# Editing an antibody Fv against a YokE-like PH domain

The target was a YokE-like PH domain-containing protein from Alkalihalobacillus trypoxylicola. The site spanned several strands, the nearby loops and one face of a helix.

Target sequence: MLPIVKQKCVEIRQEIHWTEKRIIESSFHIILDKKQLLIKDEKIPISKILDISYRIDQKQSSIGYLYLHTIHGVRTFHIREDPTYFIEIFKKIRSETEQYG

The binder was an antibody Fv, with its heavy chain (HC) and light chain (LC) each numbered sequentially.

Starting design: VH: QVQLVESGPGLVQPSQSLSITCTVSGFSLTRYDLHWVRQSPGKGLEWLGVILSEDLTFYNAAFISRLSITKDNSKSQVFFKMNSLQPNDTAVYYCDRENNPLHALDYWGQGTLVTVSA VL: DVLMTQSPLSLPVSLGDQASISCRSSQTFLKNVAPLLLEWYLQKPGQSPKLLIYKVSNRFYGVPDRFSGSGSGTDFTLKISRVEAEDLGVYYCFQSLVSNSTFGGGTKLEIK

Folding the sequences together gives this model.
Amino acid sequence: MLPIVKQKCVEIRQEIHWTEKRIIESSFHIILDKKQLLIKDEKIPISKILDISYRIDQKQSSIGYLYLHTIHGVRTFHIREDPTYFIEIFKKIRSETEQYG
Amino acid sequence: QVQLVESGPGLVQPSQSLSITCTVSGFSLTRYDLHWVRQSPGKGLEWLGVILSEDLTFYNAAFISRLSITKDNSKSQVFFKMNSLQPNDTAVYYCDRENNPLHALDYWGQGTLVTVSA
Amino acid sequence: DVLMTQSPLSLPVSLGDQASISCRSSQTFLKNVAPLLLEWYLQKPGQSPKLLIYKVSNRFYGVPDRFSGSGSGTDFTLKISRVEAEDLGVYYCFQSLVSNSTFGGGTKLEIK
């Protein structure tokens, strides 16, 4: 496996302690190579990915959404970083594969 | 406020293992990826590997058989271990933070010199 | 692996000169795909390297506008429009992939 690009995603969870509420943010990546996406320990072949789309919320939160459209349904991820470079690379990998067959 | 500090043994005998601890402050290891880089007079700067915020690791192929990077998020520490050191592993070892939007190494530690005796 | 070749190895200049440093990769990573994530670092004597340029041409925070980066494909250039004494040191290019990142061999900028 030779990973090409990564898209950082965020996870938001709420911890409730005796008298206080905390918001905990951590991150992980969707990692792309020529054949598959790697999401933590899960591998998804590119052949099973129909499209990757996103929505940036212009509100104060600055948290956007990345949508992975698979043959088994849509996977949704939270993002803070612009995914257009990542999506562009995905599309170019798909296009290169289709060019030859 | 962002700071990275490498702590290593200084001198290592041939064939022994090297352990270096990178202690970070001003940011969380659950949100930032950390790289290791070394610098030697003969080879210049060499990228060694990365540990991602979710604990995934990737290593330079020349080092993958003898290198392990781990971390403890609660202690804000990243651990570098390299086995089977030889004299040409003498170098200054750095830990570096990757800036999230830039994908570039925006903060470097001061480095720790590791000498492998001949 | 992608090899990054810098030239020249040493670049003697007078203060106020323009300087140009070249970095060439041994291959384009993907056919017709966007360029490598390419960065430039300066290491002044006795210091750790510091980021100057990211994503080929973007200056990092606090980097003077006399520094500019350019390039595409396999050929990349760092230019300094008017060299100052504080610019002396060794310049490294760096390409990054998730699992395979490579520094150039370095270019020493020094006073002739």
């Amino acid at each position: 496996m030779l990973p090409i690009v990564k898209q950082k995603c965020v996870e938001i969870r709420q911890e409730i302690h005796w008298t206080e509420k905390r918001i905990i943010e951590s991150s992980f990546h969707i990692i792309l190579d020529k054949k598959q996406l790697l999401i933590k320990d899960e591998k998804i072949p590119i052949s099973k990915i129909l499209d990757i789309s996103y929505r940036i919320d212009q509100k104060q939160s600055s948290i956007g959404y990345l949508y992975l459209h698979t043959i088994h349904g849509v996977r949704t991820f939270h993002i803070r970083e612009d995914p257009t470079y990542f999506i562009e690379i995905f599309k170019k990998i798909r296009s290169e594969t289709e060019q030859y067959g | 406020q962002v700071q990275l500090v490498e702590s290593g043994p200084g001198l290592v005998q041939p064939s022994q293992s090297l352990s270096i601890t990178c202690t970070v402050s001003g940011f969380s290891l659950t949100r930032y990826d950390l790289h290791w880089v070394r610098q030697s007079p003969g080879k210049g700067l060499e990228w060694l590997g990365v540990i991602l915020s979710e604990d995934l690791t990737f290593y330079n192929a020349a080092f993958i058989s003898r290198l392990s990077i781990t971390k403890d998020n609660s202690k804000s520490q990243v651990f570098f271990k390299m086995n089977s050191l030889q004299p040409n592993d003498t170098a200054v070892y750095y830990c570096d933070r990757e800036n999230n939007p830039l994908h570039a190494l925006d903060y470097w530690g001061q480095g720790t010199l590791v000498t492998v005796s001949a | 692996d992608v090899l990054m070749t810098q030239s020249p190895l040493s670049l003697p200049v007078s203060l106020g000169d323009q300087a140009s440093i070249s970095c060439r990769s041994s291959q384009t990573f993907l056919k017709n795909v966007a360029p490598l994530l390419l960065e430039w670092y300066l290491q002044k004597p006795g210091q750790s390297p510091k980021l100057l340029i990211y994503k080929v041409s973007n200056r990092f925070y606090g980097v003077p506008d006399r520094f500019s980066g350019s390039g595409s494909g396999t050929d990349f250039t760092l230019k300094i429009s008017r060299v100052e004494a504080e610019d002396l040191g060794v310049y490294y290019c760096f390409q990054s992939l998730v699992s395979n990142s490579t520094f150039g061999g370095g270019t020493k900028l020094e006073i002739k």

Structures and outcomes here are all computational: a prediction, not an assay, decided each one. Every variant was built on and compared with the reference, the best design up to that point.

## 1. HC P101E, LC L30A and LC P35Q

HC Pro101 in CDR-H3 grazed target Glu81. In CDR-L1, LC Leu30 packed against target Ile4 and Ile93, and the LC Pro35 backbone hydrogen-bonded to target Tyr85.

As a result of these edits, predicted affinity fell sharply, and no reliable pose emerged. Lost hydrophobic packing, a looser loop or an acid placed near target Glu81 could each have contributed.

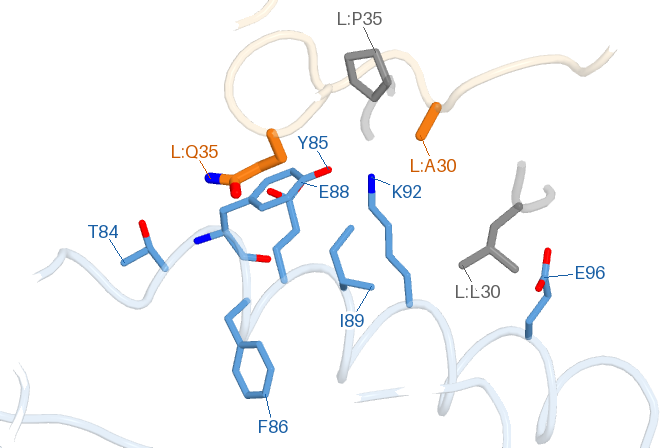
LC L30A and P35Q laid onto the reference pose near target Tyr85, Ile89 and Lys92, with old side chains gray, new ones orange and target residues blue. In every panel, a dashed line is a polar contact in that particular model; a bond that most other predictions lack is treated as absent in the text.

## 2. HC R31E and LC S96L

HC Arg31 in CDR-H1 formed a salt bridge with target Glu25 but also lay near target Arg80. LC Ser96 in CDR-L3 had no lasting target contact.

Modelled binding improved, and this variant became the reference. The HC Glu31 backbone hydrogen-bonded to target Lys8, and HC Asn100 gained hydrogen bonds to target Lys6 and His29. LC Leu96 stayed off the target. Relieving repulsion from target Arg80 may have helped, though neither edit was tested alone.

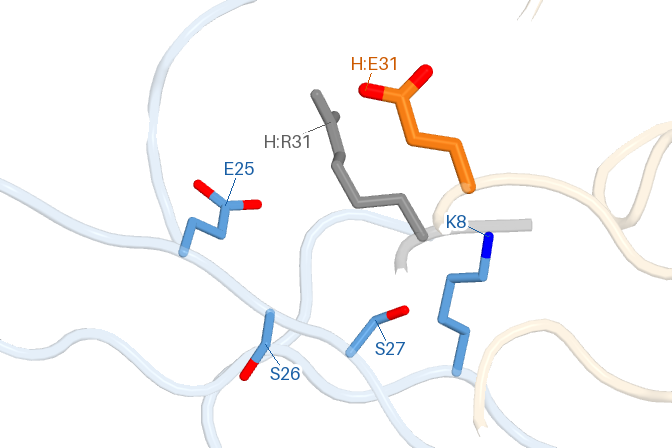
HC R31E beside target Lys8, Glu25 and Ser27.

## 3. HC D33P, LC F29D and LC L97R

HC Asp33 in CDR-H1 made a salt bridge with target Lys6. LC Phe29 in CDR-L1 rested on target Ile4, Lys34 and Ile93, while LC Leu97 in CDR-L3 brushed target Pro3 and Ile4.

The predicted effect on binding was strongly unfavorable, with no dependable pose. Proline cannot form a salt bridge and constrains the backbone, making HC D33P a plausible cause.

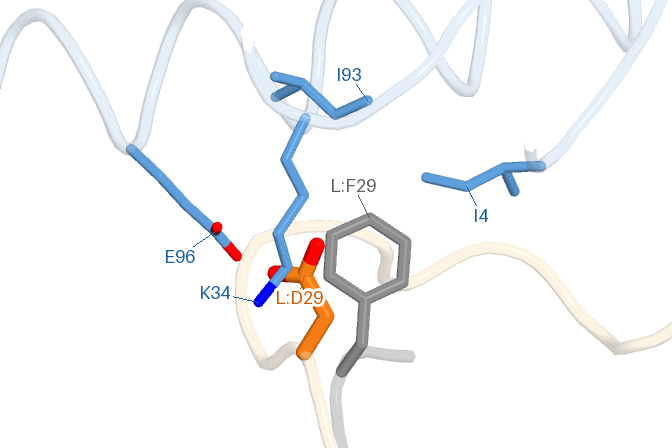
LC F29D laid onto the reference pose near target Ile4, Lys34 and Ile93.

## 4. HC E54D and LC F29W

HC Glu54 in CDR-H2 packed against target Phe28 and His29 and hydrogen-bonded to the histidine's backbone and side chain. LC Phe29 touched target Ile4, Lys34 and Ile93.

With these edits, predicted affinity decreased. HC Asp54 kept the glutamate's contacts, but LC Trp29 no longer reached target Ile93. Hydrogen bonds from HC Ser53 to target Ser27 and HC Asn100 to target His29 also disappeared. The larger ring may have fitted poorly.

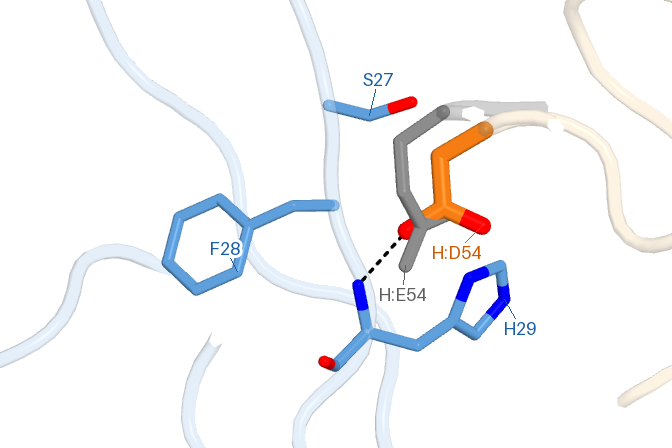
HC E54D beside target Ser27, Phe28 and His29.

## 5. HC L56W, LC A34I and LC S99P

HC Leu56 in CDR-H2 lightly touched target Ile31 and Leu38, and LC Ala34 in CDR-L1 grazed target Glu88. LC Ser99 in CDR-L3 packed against target Pro3 and hydrogen-bonded to its backbone.

Computed binding deteriorated greatly, leaving no credible pose. Proline lacks both serine's hydroxyl and a backbone NH, which may have disrupted that bonding. The bulkier tryptophan and isoleucine could also have crowded the interface.

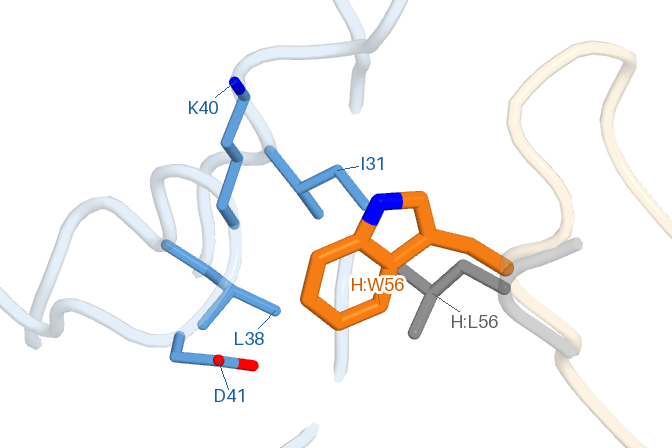
HC L56W laid onto the reference pose near target Ile31 and Leu38.

## 6. HC L52S, HC L56Q and HC P101K

In CDR-H2, HC Leu52 packed against target Lys6 and His29, and HC Leu56 skimmed target Ile31 and Leu38. HC Pro101 rested on target Glu81.

The modelled effect was highly unfavorable. HC Ser52 and Gln56 made only glancing contacts, and HC Lys101 did not pair with target Glu81. HC Glu54 gained a salt bridge to target Lys8 but lost its bond to the His29 backbone. Reduced packing probably let CDR-H2 shift.

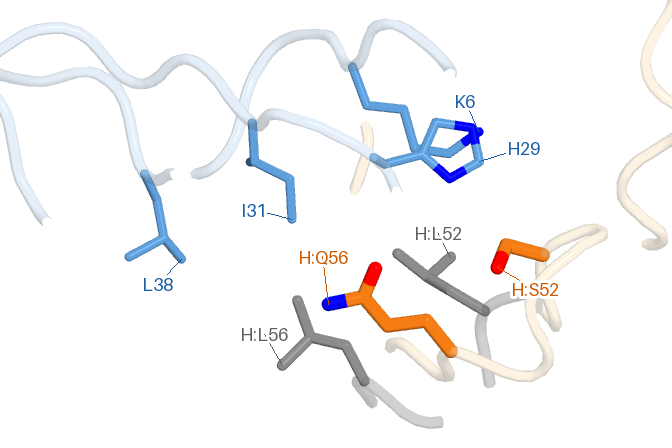
HC L52S and L56Q beside target Lys6, His29, Ile31 and Leu38.

## 7. HC L52R, HC F58Y and HC N100D

HC Leu52 lay against target Lys6 and His29, to which HC Asn100 in CDR-H3 hydrogen-bonded. HC Phe58 in CDR-H2 covered target Pro3 and Ile31.

After these edits, expected affinity dropped steeply, and no pose was trustworthy. Arginine beside target Lys6 may have been repelled, while tyrosine brought a hydroxyl to a nonpolar patch.

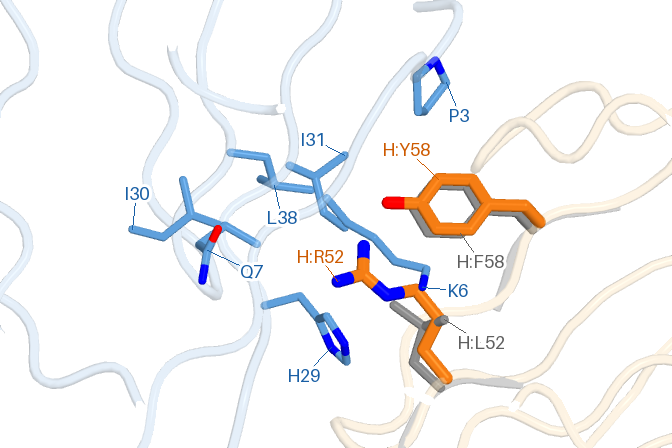
HC L52R and F58Y laid onto the reference pose near target Pro3, Lys6, His29 and Ile31.

## 8. HC E54L and LC F29Y

HC Glu54 hydrogen-bonded to target His29 and packed against it and Phe28. LC Phe29 contacted target Ile4, Lys34 and Ile93.

Predicted binding became much weaker, without a reliable pose. Leucine's side chain cannot hydrogen-bond, so losing the hold on target His29 was a likely cause, although the tyrosine may have contributed.

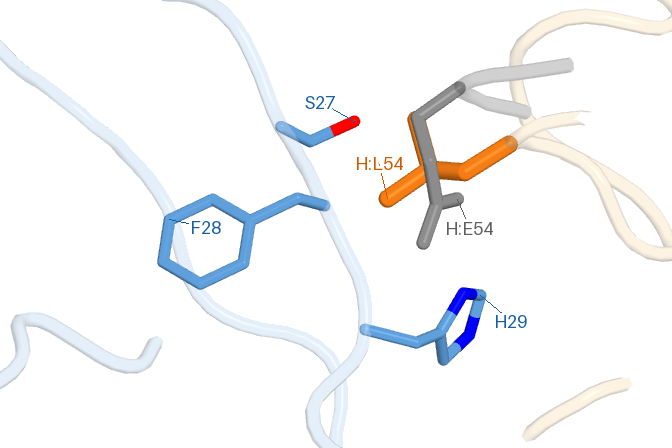
HC E54L with target Ser27, Phe28 and His29.

## 9. HC E54D, HC D55G and LC L97R

HC Glu54 still engaged target Phe28 and His29, while its CDR-H2 neighbor HC Asp55 had no stable target contact. LC Leu97 brushed target Pro3 and Ile4.

The computed effect on binding was favorable, and all three edits entered the reference. HC Asp54 preserved the glutamate's contacts, HC Gly55 stayed clear, and LC Arg97 touched only lightly. The backbone bond to target Lys8 passed from HC Glu31 to HC Thr30. HC Asn100 lost target Lys6 but gained Glu81, and LC Leu30 packed against target Ile93.

Glycine may have eased the loop's turn, but the contacts offered no clear explanation. HC E54D and LC L97R had each appeared in weaker variants, showing how companion edits can obscure a substitution's effect.

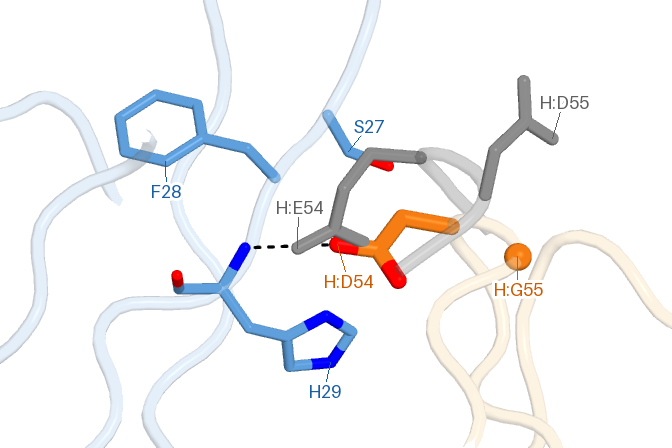
HC E54D and D55G beside target Ser27, Phe28 and His29.

## 10. HC D33E, HC D54S and LC K31R

HC Asp33 paired with target Lys6, and HC Asp54 hydrogen-bonded to target His29. In CDR-L1, the LC Lys31 backbone bonded to target Glu96.

As a result of these edits, predicted affinity plunged, and no convincing pose remained. Glutamate kept the charge at HC 33 but may have been too long, while serine may have been a poor substitute for the carboxylate at HC 54.

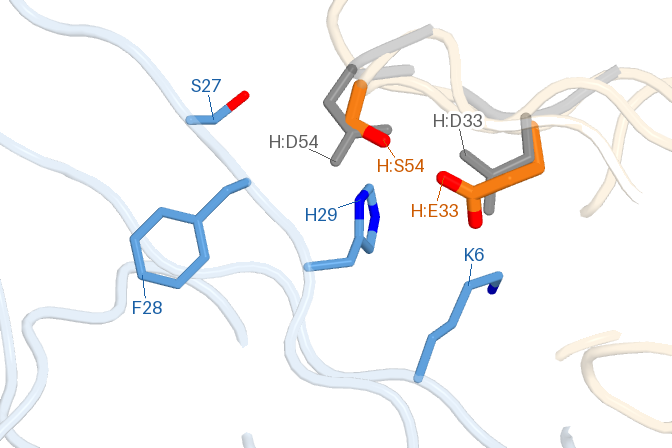
HC D54S and D33E laid onto the reference pose near target Lys6, Phe28 and His29.

## 11. HC F58L and LC L30F

HC Phe58 covered target Pro3 and Ile31. LC Leu30 packed against target Ile93, and its backbone bonded to target Glu96.

Modelled binding deteriorated severely. HC Leu58 lost steady contact with the target, and HC Asp54 lost its packing and side-chain bond with target His29. LC Phe30 reached target Ile89 as well as Ile93 but gave up the Glu96 bond. Leucine was probably too small to replace the ring at HC 58.

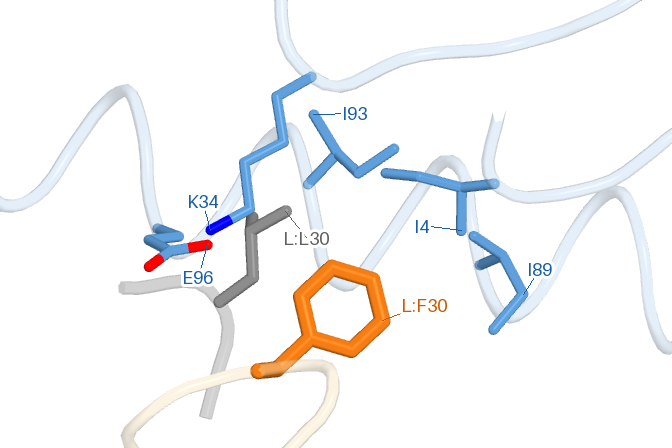
LC L30F beside target Ile89, Ile93 and Glu96.

## 12. HC D33F, HC D54I and LC S99G

HC Asp33 and Asp54 held target Lys6 and His29, respectively. LC Ser99 packed against target Pro3 and bonded to it backbone to backbone.

The predicted effect was strongly unfavorable, and the pose was uncertain. Replacing both carboxylates with hydrophobic groups probably left their polar partners unsatisfied, and glycine may have loosened CDR-L3.

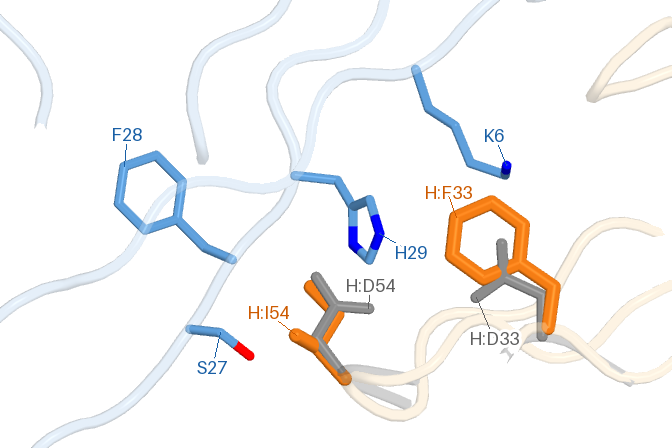
HC D54I and D33F laid onto the reference pose near target Lys6, Phe28 and His29.

## 13. LC F29D, LC N32S and LC V56G

In CDR-L1, LC Phe29 now packed only against target Lys34, while LC Asn32 lay against target Lys92 and bonded to its backbone. LC Val56 in CDR-L2 had no lasting target contact.

With these edits, predicted affinity increased, and the variant became the reference. LC Asp29 formed a salt bridge with target Lys34, and LC Ser32 bonded to target Glu96 through backbone and side chain. LC Gly56 stayed clear. New packing joined LC Leu30 to target Lys34 and LC Asn100 to target Leu2.

Better polar pairing probably helped, though no edit was isolated. Since LC F29D and L97R were now both accommodated, suspicion for variant 3 fell more heavily on HC D33P.

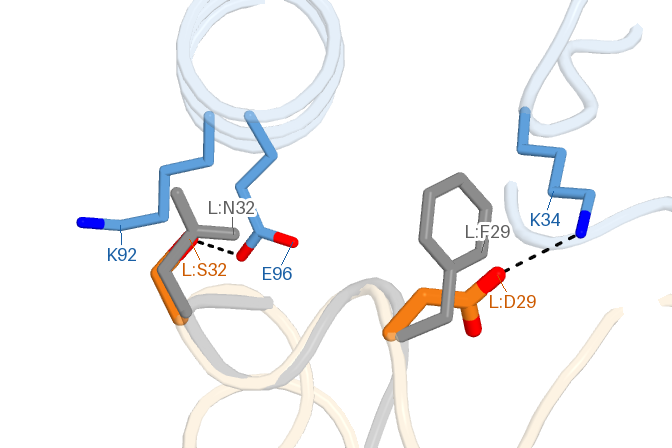
LC N32S and F29D beside target Lys34, Lys92 and Glu96.

## 14. HC S53D, LC V33P and LC L37S

HC Ser53 in CDR-H2 hydrogen-bonded to target Lys8. In CDR-L1, LC Val33 packed against target Ile89 and Lys92, and LC Leu37 against target Ile4.

Computed binding weakened greatly. HC Asp53 gained a salt bridge to target Lys8 and bonds to Ser27 and His29. LC Pro33 bonded through its backbone to target Lys92, and LC Ser37 bonded to target Tyr85. However, the original packing at both LC positions vanished, as did the LC Asp29 salt bridge. Those losses apparently outweighed the new polar contacts.

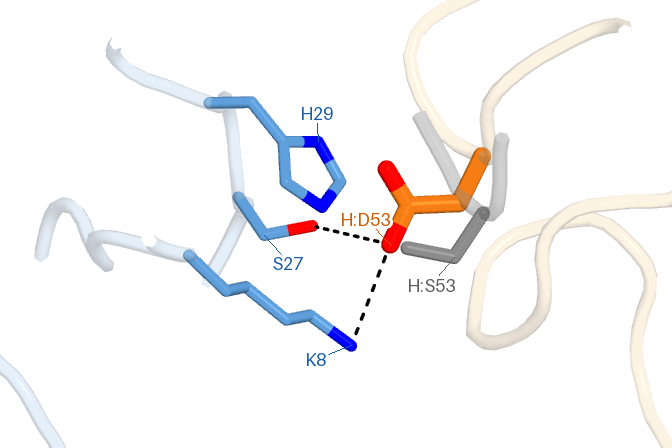
HC S53D beside target Lys8, Ser27 and His29.

## 15. HC S53L, LC L30N and LC S32T

HC Ser53 bonded to target Lys8. LC Leu30 packed against target Lys34 and Ile93, and both it and LC Ser32 bonded to target Glu96.

The predicted effect on binding was roughly neutral, so the reference stood. HC Leu53 packed against target Lys8 and Ser27 through His29. LC Asn30 lost target Ile93 but bonded to Glu96, and LC Thr32 kept serine's bonds while touching target Lys92. HC Glu31 gained a salt bridge to target Lys8, whereas HC Asp54 loosened its hold on target His29. Gains and losses seemed to cancel.

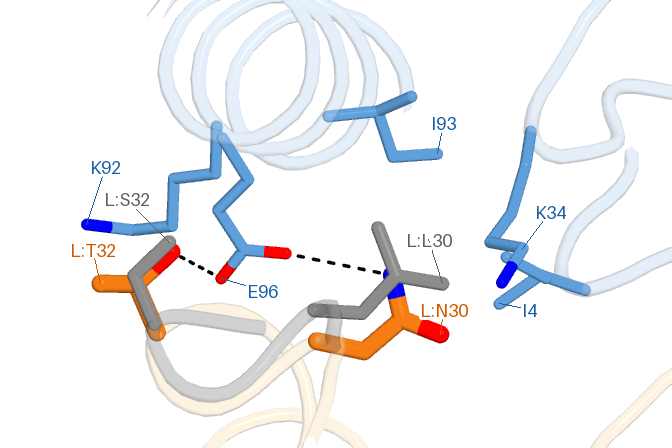
LC L30N and S32T beside target Lys34, Lys92, Ile93 and Glu96.

## 16. LC S32R, LC L37M and LC S99G

LC Ser32 bonded to target Glu96, LC Leu37 touched target Ile4, and LC Ser99 packed and bonded against target Pro3.

After these edits, expected affinity decreased sharply. LC Arg32 reached target Ser95 and kept the backbone bond to Glu96, but formed no salt bridge. LC Met37 added contact with target Ile89, while LC Leu30 lost target Ile93. LC Gly99 only grazed target Pro3, so a more flexible CDR-L3 may have lost its anchorage.

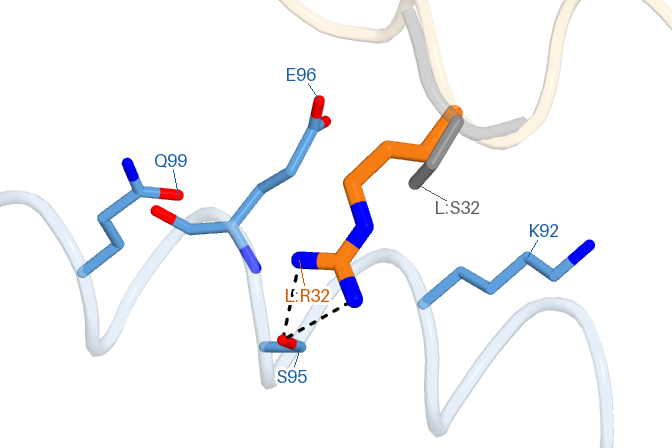
LC S32R beside target Lys92, Ser95 and Glu96.

## 17. HC S53N, HC E98M and LC S99L

HC Ser53 bonded to target Lys8, HC Glu98 in CDR-H3 formed a salt bridge with target Lys6, and LC Ser99 sat against target Pro3.

Modelled binding deteriorated greatly, with no reliable pose. Methionine removed a charge partner of target Lys6, and leucine may have been too bulky beside target Pro3.

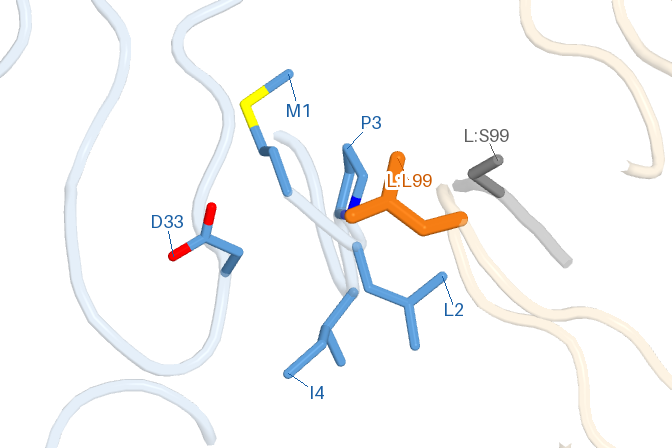
LC S99L laid onto the reference pose near target Leu2, Pro3 and Ile4.

## What the target favored

Variant 13 was the best design, with a confidently modelled interface and far better predicted binding than the start. It carried HC R31E, E54D and D55G, and LC F29D, N32S, V56G, S96L and L97R.

Final design: VH: QVQLVESGPGLVQPSQSLSITCTVSGFSLTEYDLHWVRQSPGKGLEWLGVILSDGLTFYNAAFISRLSITKDNSKSQVFFKMNSLQPNDTAVYYCDRENNPLHALDYWGQGTLVTVSA VL: DVLMTQSPLSLPVSLGDQASISCRSSQTDLKSVAPLLLEWYLQKPGQSPKLLIYKGSNRFYGVPDRFSGSGSGTDFTLKISRVEAEDLGVYYCFQLRVSNSTFGGGTKLEIK

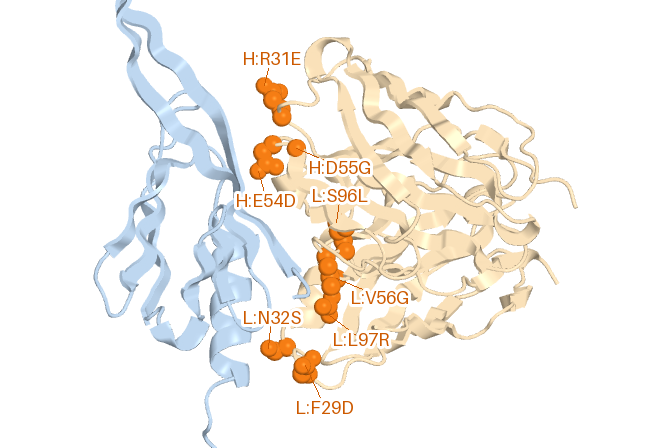
The final complex, with the target pale blue, the binder pale orange and side chains that differ from the start as orange spheres.

Because edits always came in groups, these preferences are inferences. On the HC side, the predictions favored acids facing basic and polar residues: Asp33 and Glu98 at target Lys6, and a carboxylate at position 54 for target His29. They also favored HC Leu52 against target Lys6 and His29, and HC Phe58 over target Pro3 and Ile31.

On the LC side, they favored Asp29 near target Lys34 and a small hydroxyl side chain at position 32 for target Glu96. Aliphatic LC Leu30, Val33, Leu36 and Leu37 covered target Ile4, Ile89 and Ile93, while LC Val98 and Ser99 paired with the target backbone at Ile4 and Pro3.

The predictions argued against replacing HC Asp33, Leu52, Phe58 or LC Ser99, removing the acid at HC 54, enlarging the ring at LC 29, or giving up packing at LC 33 and 37 for extra hydrogen bonds.